Client: The binder, an antibody Fv, covers a surface of a bacterial acetyltransferase made mostly of loops.

The target sequence: MTNFIHPSVNLSMVDVGLGIYIQESVIVQASAKLCNNCSIHIGALVAHESVIGESTFIAHAASISGCCEVGSCCFIGTNSTILPRIKIGNYVTIGAGCVVINDIPDYAVVVGNPGKIIRYNKF

The starting design: VH: QVQLVQSGAEVKKPGASVKVSCKASGYNLAKSIVHWVRQAPGQGLEWMGRIIPKFGATKYAPRLQDRVTMTRDTSTSTVYMELSSLRSEDTAVYYCASTFGMDEYWGQGTTVTVSS VL: DVVMTQSPLSLPVTLGQPASISCKSSQSSSRFSGFGTLNWFQQRPGQSPRRLIYQGSNRDPGVPDRFSGSGSGTDFTLKISRVEAEDVGVYYCLQNYFLENLFGQGTRLEIK

Co-folded model of the target and the binder:
């Protein structure tokens, strides 16, 4: 698996998996972990010590604060904000512009400010 | 119909390993989360860990992480739990339980007996 | 580790009377109160566990409305408004974070 990382992004202090896709102007801070097949889109921020699970998609300008744990197969919407030390489960969708202030269970779809669960993903 | 069917009962000696299977049907294993839970005789339920079958991504209970391994075979819609270095206190019924969206399903349980 | 403490551990109940089971989490966190991650499980004699209540208060399909869940923060309650013979079994609470899945020690409900 090959990483595709825009040259503007410095990952020297980050634990980086395989199959990573990162667009320009992304910032990932020290001691963060990016698990396999994550996509991080233009201008998104992943702060210190945060863990991003396998195959999670972080949309444009999303901001993930420090010490967060984000599960696998999530969609973190454009311009959303995740507060510090938040735990997000697997198969979660965070809507665009959402401000997440609470831990989020598996399969939840969360929108608004403050974020509220409006339904659960059905497959 | 959704079903989780587990492999049959096993008798093992201390120090051996056991591998229990859990075969899923009636739903998409790739979008599920599968947990393993055990219950010693006369005791409560103990969560052992979970696997996300799409990637094989695992999380184990800290007490067991040195001895437990969970794997999957997506072509047969099957997940596995292997427990090594067995001791008499590992005698239990082992359950797989799957979430698929908001639905939750349990296997029938697999009795593992560890005796000398 | 987060410890879930159930009370009572043994609950003899007269048929048709209400029952109440308490579950307390050792981890005090306001972060749970808004979204609730507490589940309640029933295990009838000789059977696999079955989820009754998810996320504090939501009943699974097919669960009778005599079962209700409530609570927030660290204190949670499962209530049965009128106990029936089929309700005999052990009841477990589980507060799921995906990183910490610990069951309560169980409450055995019996008809006296």
């Amino acid at each position: 698996m090959t990483n595709f990382i825009h040259p503007s992004v410095n990952l020297s202090m980050v634990d980086v998996g395989l199959g990573i896709y990162i667009q320009e102007s992304v910032i990932v801070q020290a001691s963060a972990k990016l698990c396999n097949n994550c996509s991080i889109h233009i201008g998104a921020l992943v702060a210190h010590e945060s863990v991003i699970g396998e195959s999670t998609f972080i949309a444009h300008a999303a901001s993930i604060s420090g010490c967060c744990e984000v599960g696998s197969c999530c969609f973190i919407g454009t311009n959303s904000t995740i507060l510090p030390r938040i735990k997000i489960g697997n198969y979660v969708t965070i809507g665009a512009g959402c401000v997440v202030i609470n831990d989020i269970p598996d399969y939840a779809v969360v929108v608004g400010n403050p974020g509220k669960i409006i339904r659960y993903n059905k497959f | 119909q959704v079903q989780l069917v587990q492999s049959g009962a096993e008798v093992k000696k201390p120090g051996a390993s056991v591998k229990v299977s859990c075969k899923a049907s009636g739903y998409n294993l790739a979008k599920s989360i599968v947990h393993w839970v055990r219950q010693a005789p006369g005791q409560g339920l103990e969560w052992m860990g979970r696997i996300i079958p799409k990637f094989g991504a695992t999380k184990y209970a800290p007490r067991l992480q040195d001895r437990v391994t969970m794997t999957r075979d997506t072509s047969t819609s099957t997940v596995y739990m292997e427990l090594s270095s067995l001791r008499s206190e590992d005698t239990a019924v082992y359950y797989c339980a799957s979430t698929f969206g908001m639905d939750e399903y349990w296997g029938q349980g697999t009795t593992v007996t560890v005796s000398s | 580790d987060v410890v879930m403490t159930q009370s009572p551990l043994s609950l003899p109940v007269t048929l048709g009377q209400p029952a109440s089971i308490s579950c307390k989490s050792s981890q005090s966190s306001s972060r749970f109160s808004g979204f609730g991650t507490l589940n309640w499980f029933q295990q009838r004699p000789g059977q696999s566990p079955r989820r009754l209540i998810y996320q504090g208060s939501n009943r699974d399909p097919g669960v009778p409305d005599r079962f209700s869940g409530s609570g927030s923060g660290t204190d949670f309650t499962l209530k049965i408004s009128r106990v029936e013979a089929e309700d005999v079994g052990v009841y477990y609470c589980l507060q799921n974070y995906f990183l910490e899945n610990l069951f309560g020690q169980g409450t055995r409900l019996e008809i006296k």

What holds them together?

Consultant: All structures and binding effects here are computed and may be mistaken. Numbering is sequential along each chain; binder residues carry VH or VL, and unmarked residues are the target's. VH I33 lies against N90, Y91, D106 and Y107, with backbone hydrogen bonds to both tyrosines nearby. VL F98 rests on I88, G89 and I104 through D106.

Client: Is VH F100S/VL F98L a downgrade from the starting design, our incumbent?

Consultant: Yes, a large predicted downgrade, with no reliable pose. Both CDR3 loops lose a ring: VH F100 only grazes Y107 and F123, while VL F98 packs broadly. Losing that packing is a plausible cause, but the substitutions are not separated.

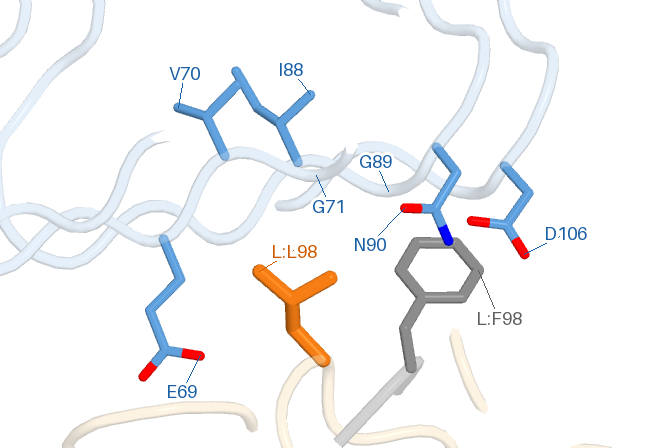
VL F98L near I88, G89 and D106, with the old side chain gray, the new orange and target residues blue. Here and below, any dashes link polar atoms that lie close in one sampled model; some don't hold up in repeat predictions, and the text doesn't count them.

Client: Does VH S32V/VL L99I lose or gain affinity?

Consultant: It loses heavily in the prediction, and its placement becomes uncertain. VH S32 in CDR-H1 skims Y91 and Y107, and VL L99 in CDR-L3 has no lasting contact. Both replacements branch near the backbone, which might strain the loops.

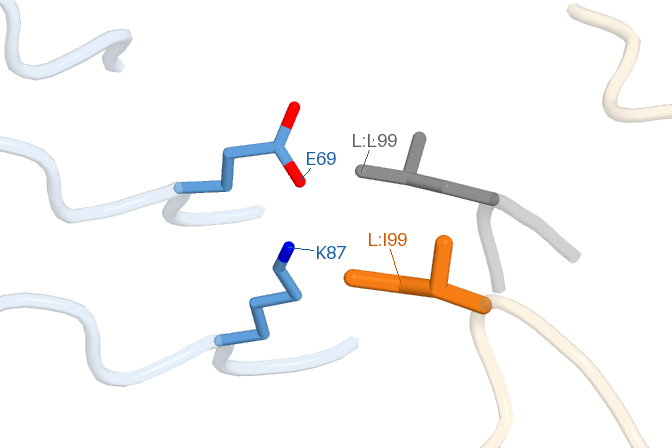
VL L99I near E69 and K87.

Client: Is VL F35L/Q55G an improvement?

Consultant: No, a long predicted step backward, without a dependable pose. VL Q55 in CDR-L2 packs against Y120 and hydrogen-bonds to it, and glycine has no side chain for either job. VL F35 in CDR-L1 makes no consistent contact but could support its loop.

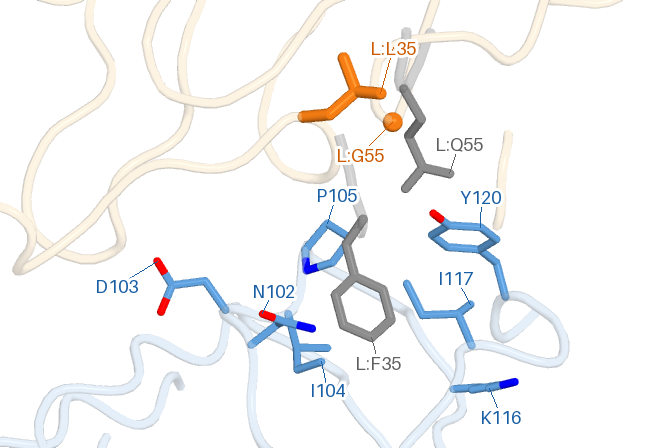
VL Q55G/F35L near D103, P105 and Y120.

Client: Would VL L99N strengthen the grip?

Consultant: No, the modelled grip weakens sharply and no clear pose emerges. The leucine has no stable contact, so the contacts don't explain this. Perhaps CDR-L3 needs its shape and nonpolar character.

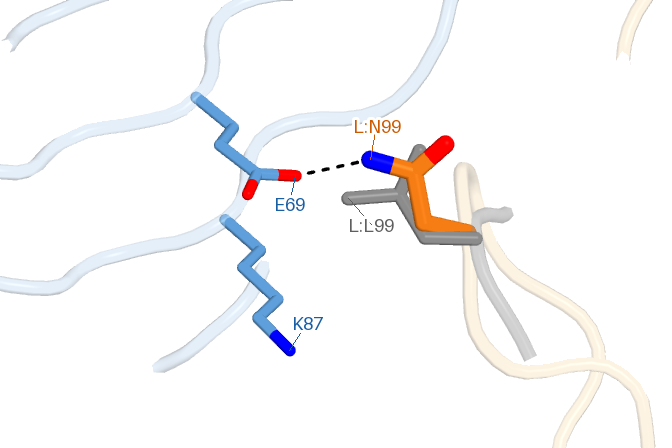
VL L99N near E69 and K87.

Client: Does VH A30F/I33R make the binder less effective?

Consultant: Yes, far less by prediction, with no trustworthy pose. VH A30 makes a backbone hydrogen bond to Y91, and VH I33 sits between Y91 and Y107. A bulky ring or a long, charged side chain could crowd this CDR-H1 site.

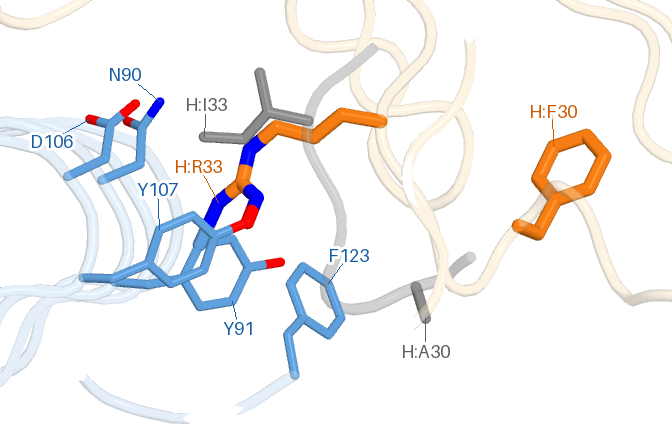
VH I33R/A30F near N90, Y91 and Y107.

Client: Should VH A30T/I52L count as a downgrade?

Consultant: No, a predicted upgrade, and this mutant becomes the incumbent. VH T30 keeps the backbone bond to Y91, and VH L52 in CDR-H2 still packs against N90 and Y91. With the same partners, the gain may come from a subtler fit at either position.

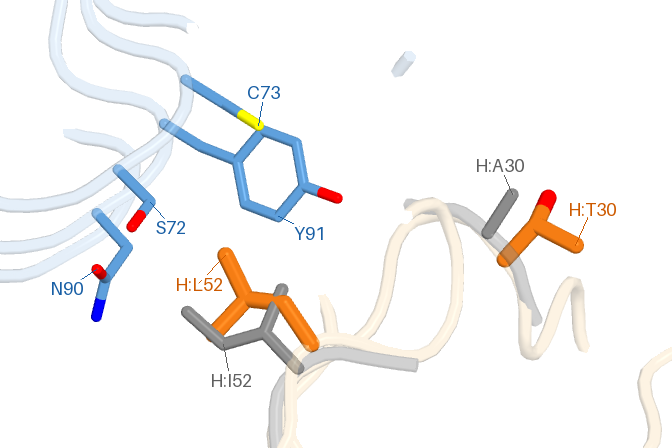
VH I52L/A30T near N90 and Y91.

Client: Does affinity fall or rise with VH F100P/VL F32Y?

Consultant: Predicted affinity falls steeply. VH P100 brushes Y107 as the phenylalanine does, but VL Y32 in CDR-L1 trades packing on L83 and I101 for slight contact with N102 and D103. VH G101 gains a backbone bond to Y107, and VH M102 now packs there. However, VH K31 loses its bond to Y107 and VL Q55 its bond to Y120, suggesting an unfavorable shift across the interface.

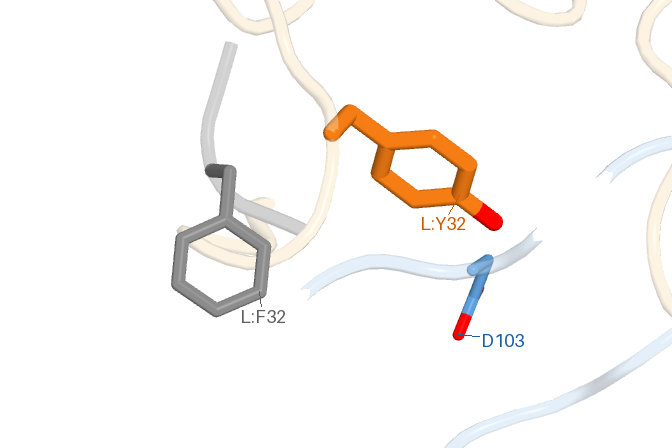
VL F32Y near D103, with the old binder laid onto the new pose.

Client: Does VH A57L/VL F35L improve on the incumbent?

Consultant: No, it is predicted to be much worse. VH A57 in CDR-H2 packs against E54, whereas leucine only skims E54 and S72. VL position 35 stays out of regular contact. Poorer packing or lost loop support could be responsible.

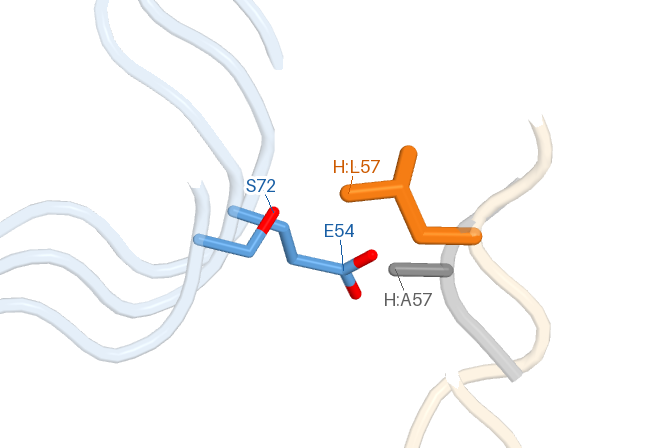
VH A57L near E54 and S72.

Client: Would VL R31Y/Y97S tighten the hold?

Consultant: No, the computed hold loosens greatly. VL R31 in CDR-L1 hydrogen-bonds to the backbone of P84, and VL Y97 in CDR-L3 lies against D103. Neither replacement keeps a persistent contact, so the mutant seems to give up both footholds.

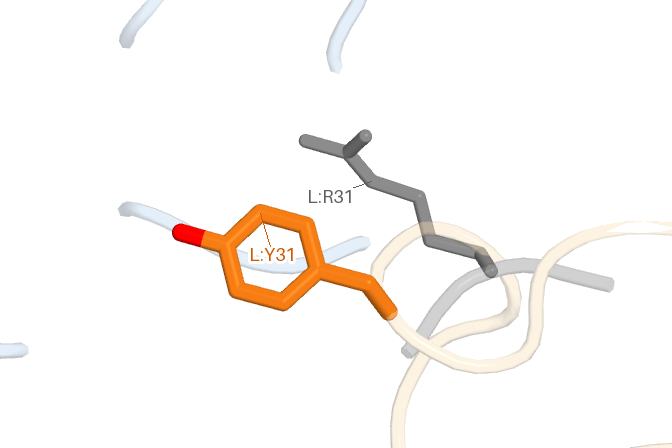
VL R31Y, with the old binder laid onto the new pose and no target residue close enough to draw.

Client: Is the binder less effective with VL N96W/Y97D?

Consultant: Yes, less effective in the prediction. VL position 96 has no firm contact before or after. VL D97 packs on P105 instead of D103 and brings a negative charge close to D106. That repulsion may outweigh a new salt bridge from VL R31 to D103, though the tryptophan could also contribute.

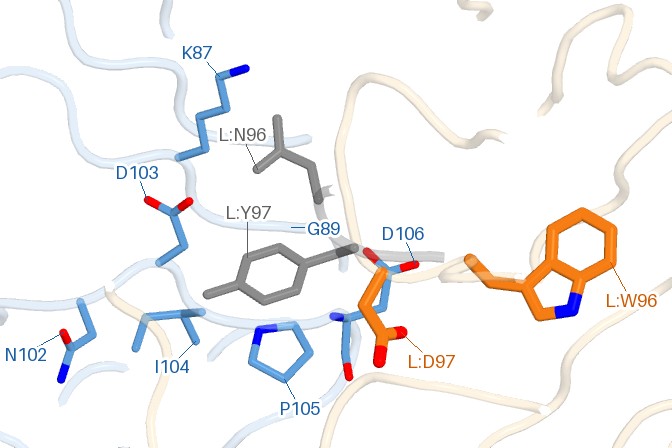
VL Y97D/N96W near D103, P105 and D106.

Client: Is VH A57I a downgrade?

Consultant: No, a lateral move by prediction, so the incumbent stays. Isoleucine packs against S72 as well as E54, and VH I33 gains a backbone bond to Y107. But VH T30 loses its bond to Y91 and VH F55 leaves S55, so the changes appear to cancel.

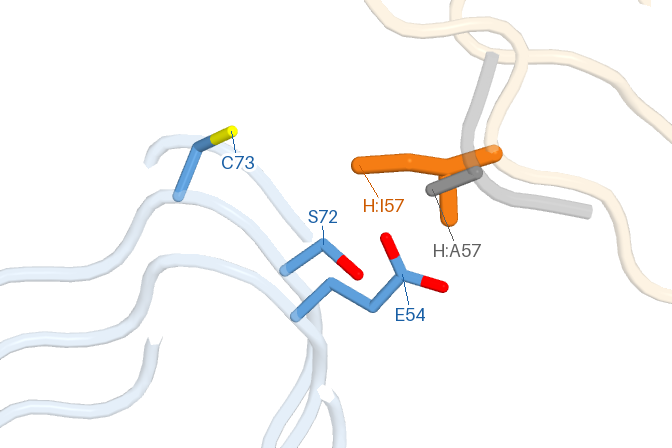
VH A57I near E54 and S72.

Client: Does VH S32R/R50L lose or gain affinity?

Consultant: It suffers a large predicted loss and finds no convincing pose. Leucine cannot make the hydrogen bond from VH R50 in CDR-H2 to N90, and arginine may be too large where VH S32 skims Y91 and Y107.

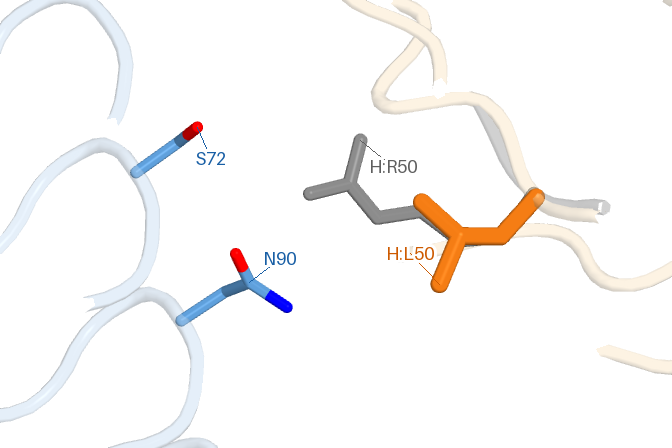
VH R50L near S72 and N90, with the mutant laid onto the earlier design's pose.

Client: Is VH S32R/VL T37S an improvement?

Consultant: No, a major predicted step backward, again with an uncertain pose. VL T37 in CDR-L1 has no sustained contact and loses just a methyl group. Every mutant replacing VH S32 fares badly, which suggests little room beside the tyrosines, though each carries a second substitution.

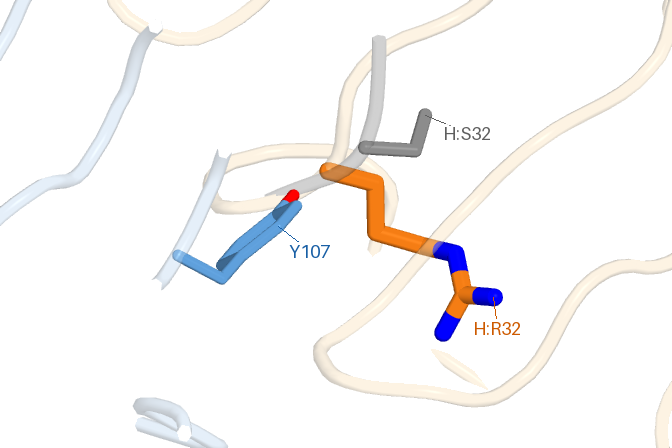
VH S32R near Y107.

Client: Would VH M102L/VL F32S strengthen the grip?

Consultant: Yes, it strengthens predicted binding and becomes the incumbent. VH L102 in CDR-H3 keeps methionine's packing on Y120 with a less flexible side chain. VL S32 gives up L83 and I101 and grazes N102 and D103, as tyrosine does there, so that nonpolar packing appears dispensable. Either substitution could supply the gain.

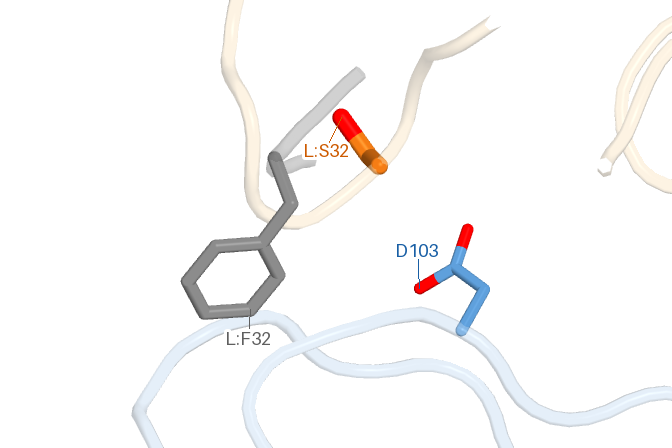
VL F32S near D103, with the old binder laid onto the new pose.

Client: Does VH A57V make the binder less effective?

Consultant: No, about equally effective as modelled, and it is not kept. Valine packs against E54 just as alanine does. As with isoleucine, extra bulk seems to buy nothing.

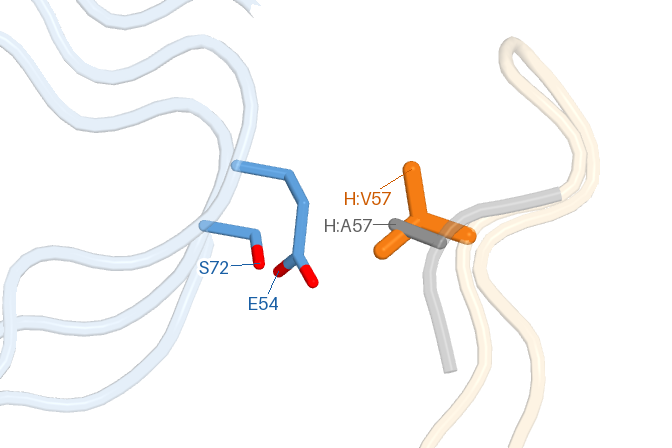
VH A57V near E54 and S72.

Client: Is VL N96K a downgrade?

Consultant: Yes, a predicted downgrade. The asparagine has no enduring contact, and lysine merely brushes D106 without forming a salt bridge. The contacts don't explain the loss; asparagine may help shape CDR-L3.

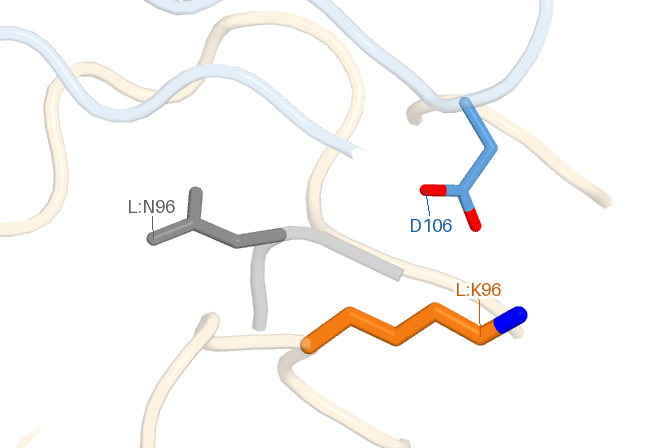
VL N96K near D106, with the old binder laid onto the new pose.

Client: Does VL S30G lose or gain affinity?

Consultant: It gains predicted affinity and becomes the incumbent. Serine makes no regular contact, and glycine only lightly touches R85. That explains little, but glycine's backbone freedom may let CDR-L1 settle better.

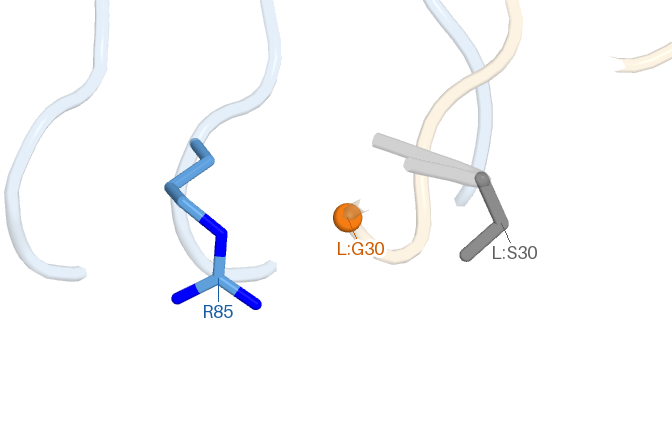
VL S30G near R85, with the old binder laid onto the new pose.

Client: Which design is best overall?

Consultant: The one carrying VH A30T/I52L/M102L and VL S30G/F32S. It is predicted to bind far better than the start, with a confidently modelled interface.

Its sequence: VH: QVQLVQSGAEVKKPGASVKVSCKASGYNLTKSIVHWVRQAPGQGLEWMGRILPKFGATKYAPRLQDRVTMTRDTSTSTVYMELSSLRSEDTAVYYCASTFGLDEYWGQGTTVTVSS VL: DVVMTQSPLSLPVTLGQPASISCKSSQSSGRSSGFGTLNWFQQRPGQSPRRLIYQGSNRDPGVPDRFSGSGSGTDFTLKISRVEAEDVGVYYCLQNYFLENLFGQGTRLEIK

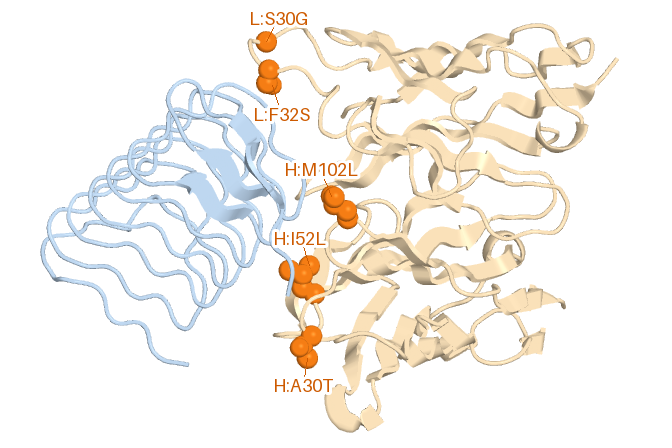
The final complex, with the target pale blue, the binder pale orange and side chains that differ from the start as orange spheres.

Client: What does this target want from a binder?

Consultant: The predictions favor nonpolar packing and hydrogen bonds around its tyrosines. VH I33 and VH L52 cover N90 and Y91, while backbone bonds join VH T30 to Y91, and VH K31 and VH T99 to Y107. Y120 takes an aliphatic side chain from VH L102 and a hydrogen bond from VL Q55.

Acidic residues get polar partners: in the final model, VH K59 forms a salt bridge with E54, and VL S32 and VL Y97 hydrogen-bond to D103. Nonpolar side chains cover the neighboring loops, with VH F55 on S55 and C73, VL F98 now on G53, V70 and G71, and VL L99 on V51 and E69.

The predictions also favor glycine at VL 30, leucine over asparagine at VL 99, and asparagine over lysine at VL 96. Enlarging VH A57 brings no benefit. Less certainly, since these substitutions come in pairs, they argue against bulk at VH 32, arginine at VH 33, negative charge beside D106, and stripping away the VL F98 ring or the VL Q55 side chain.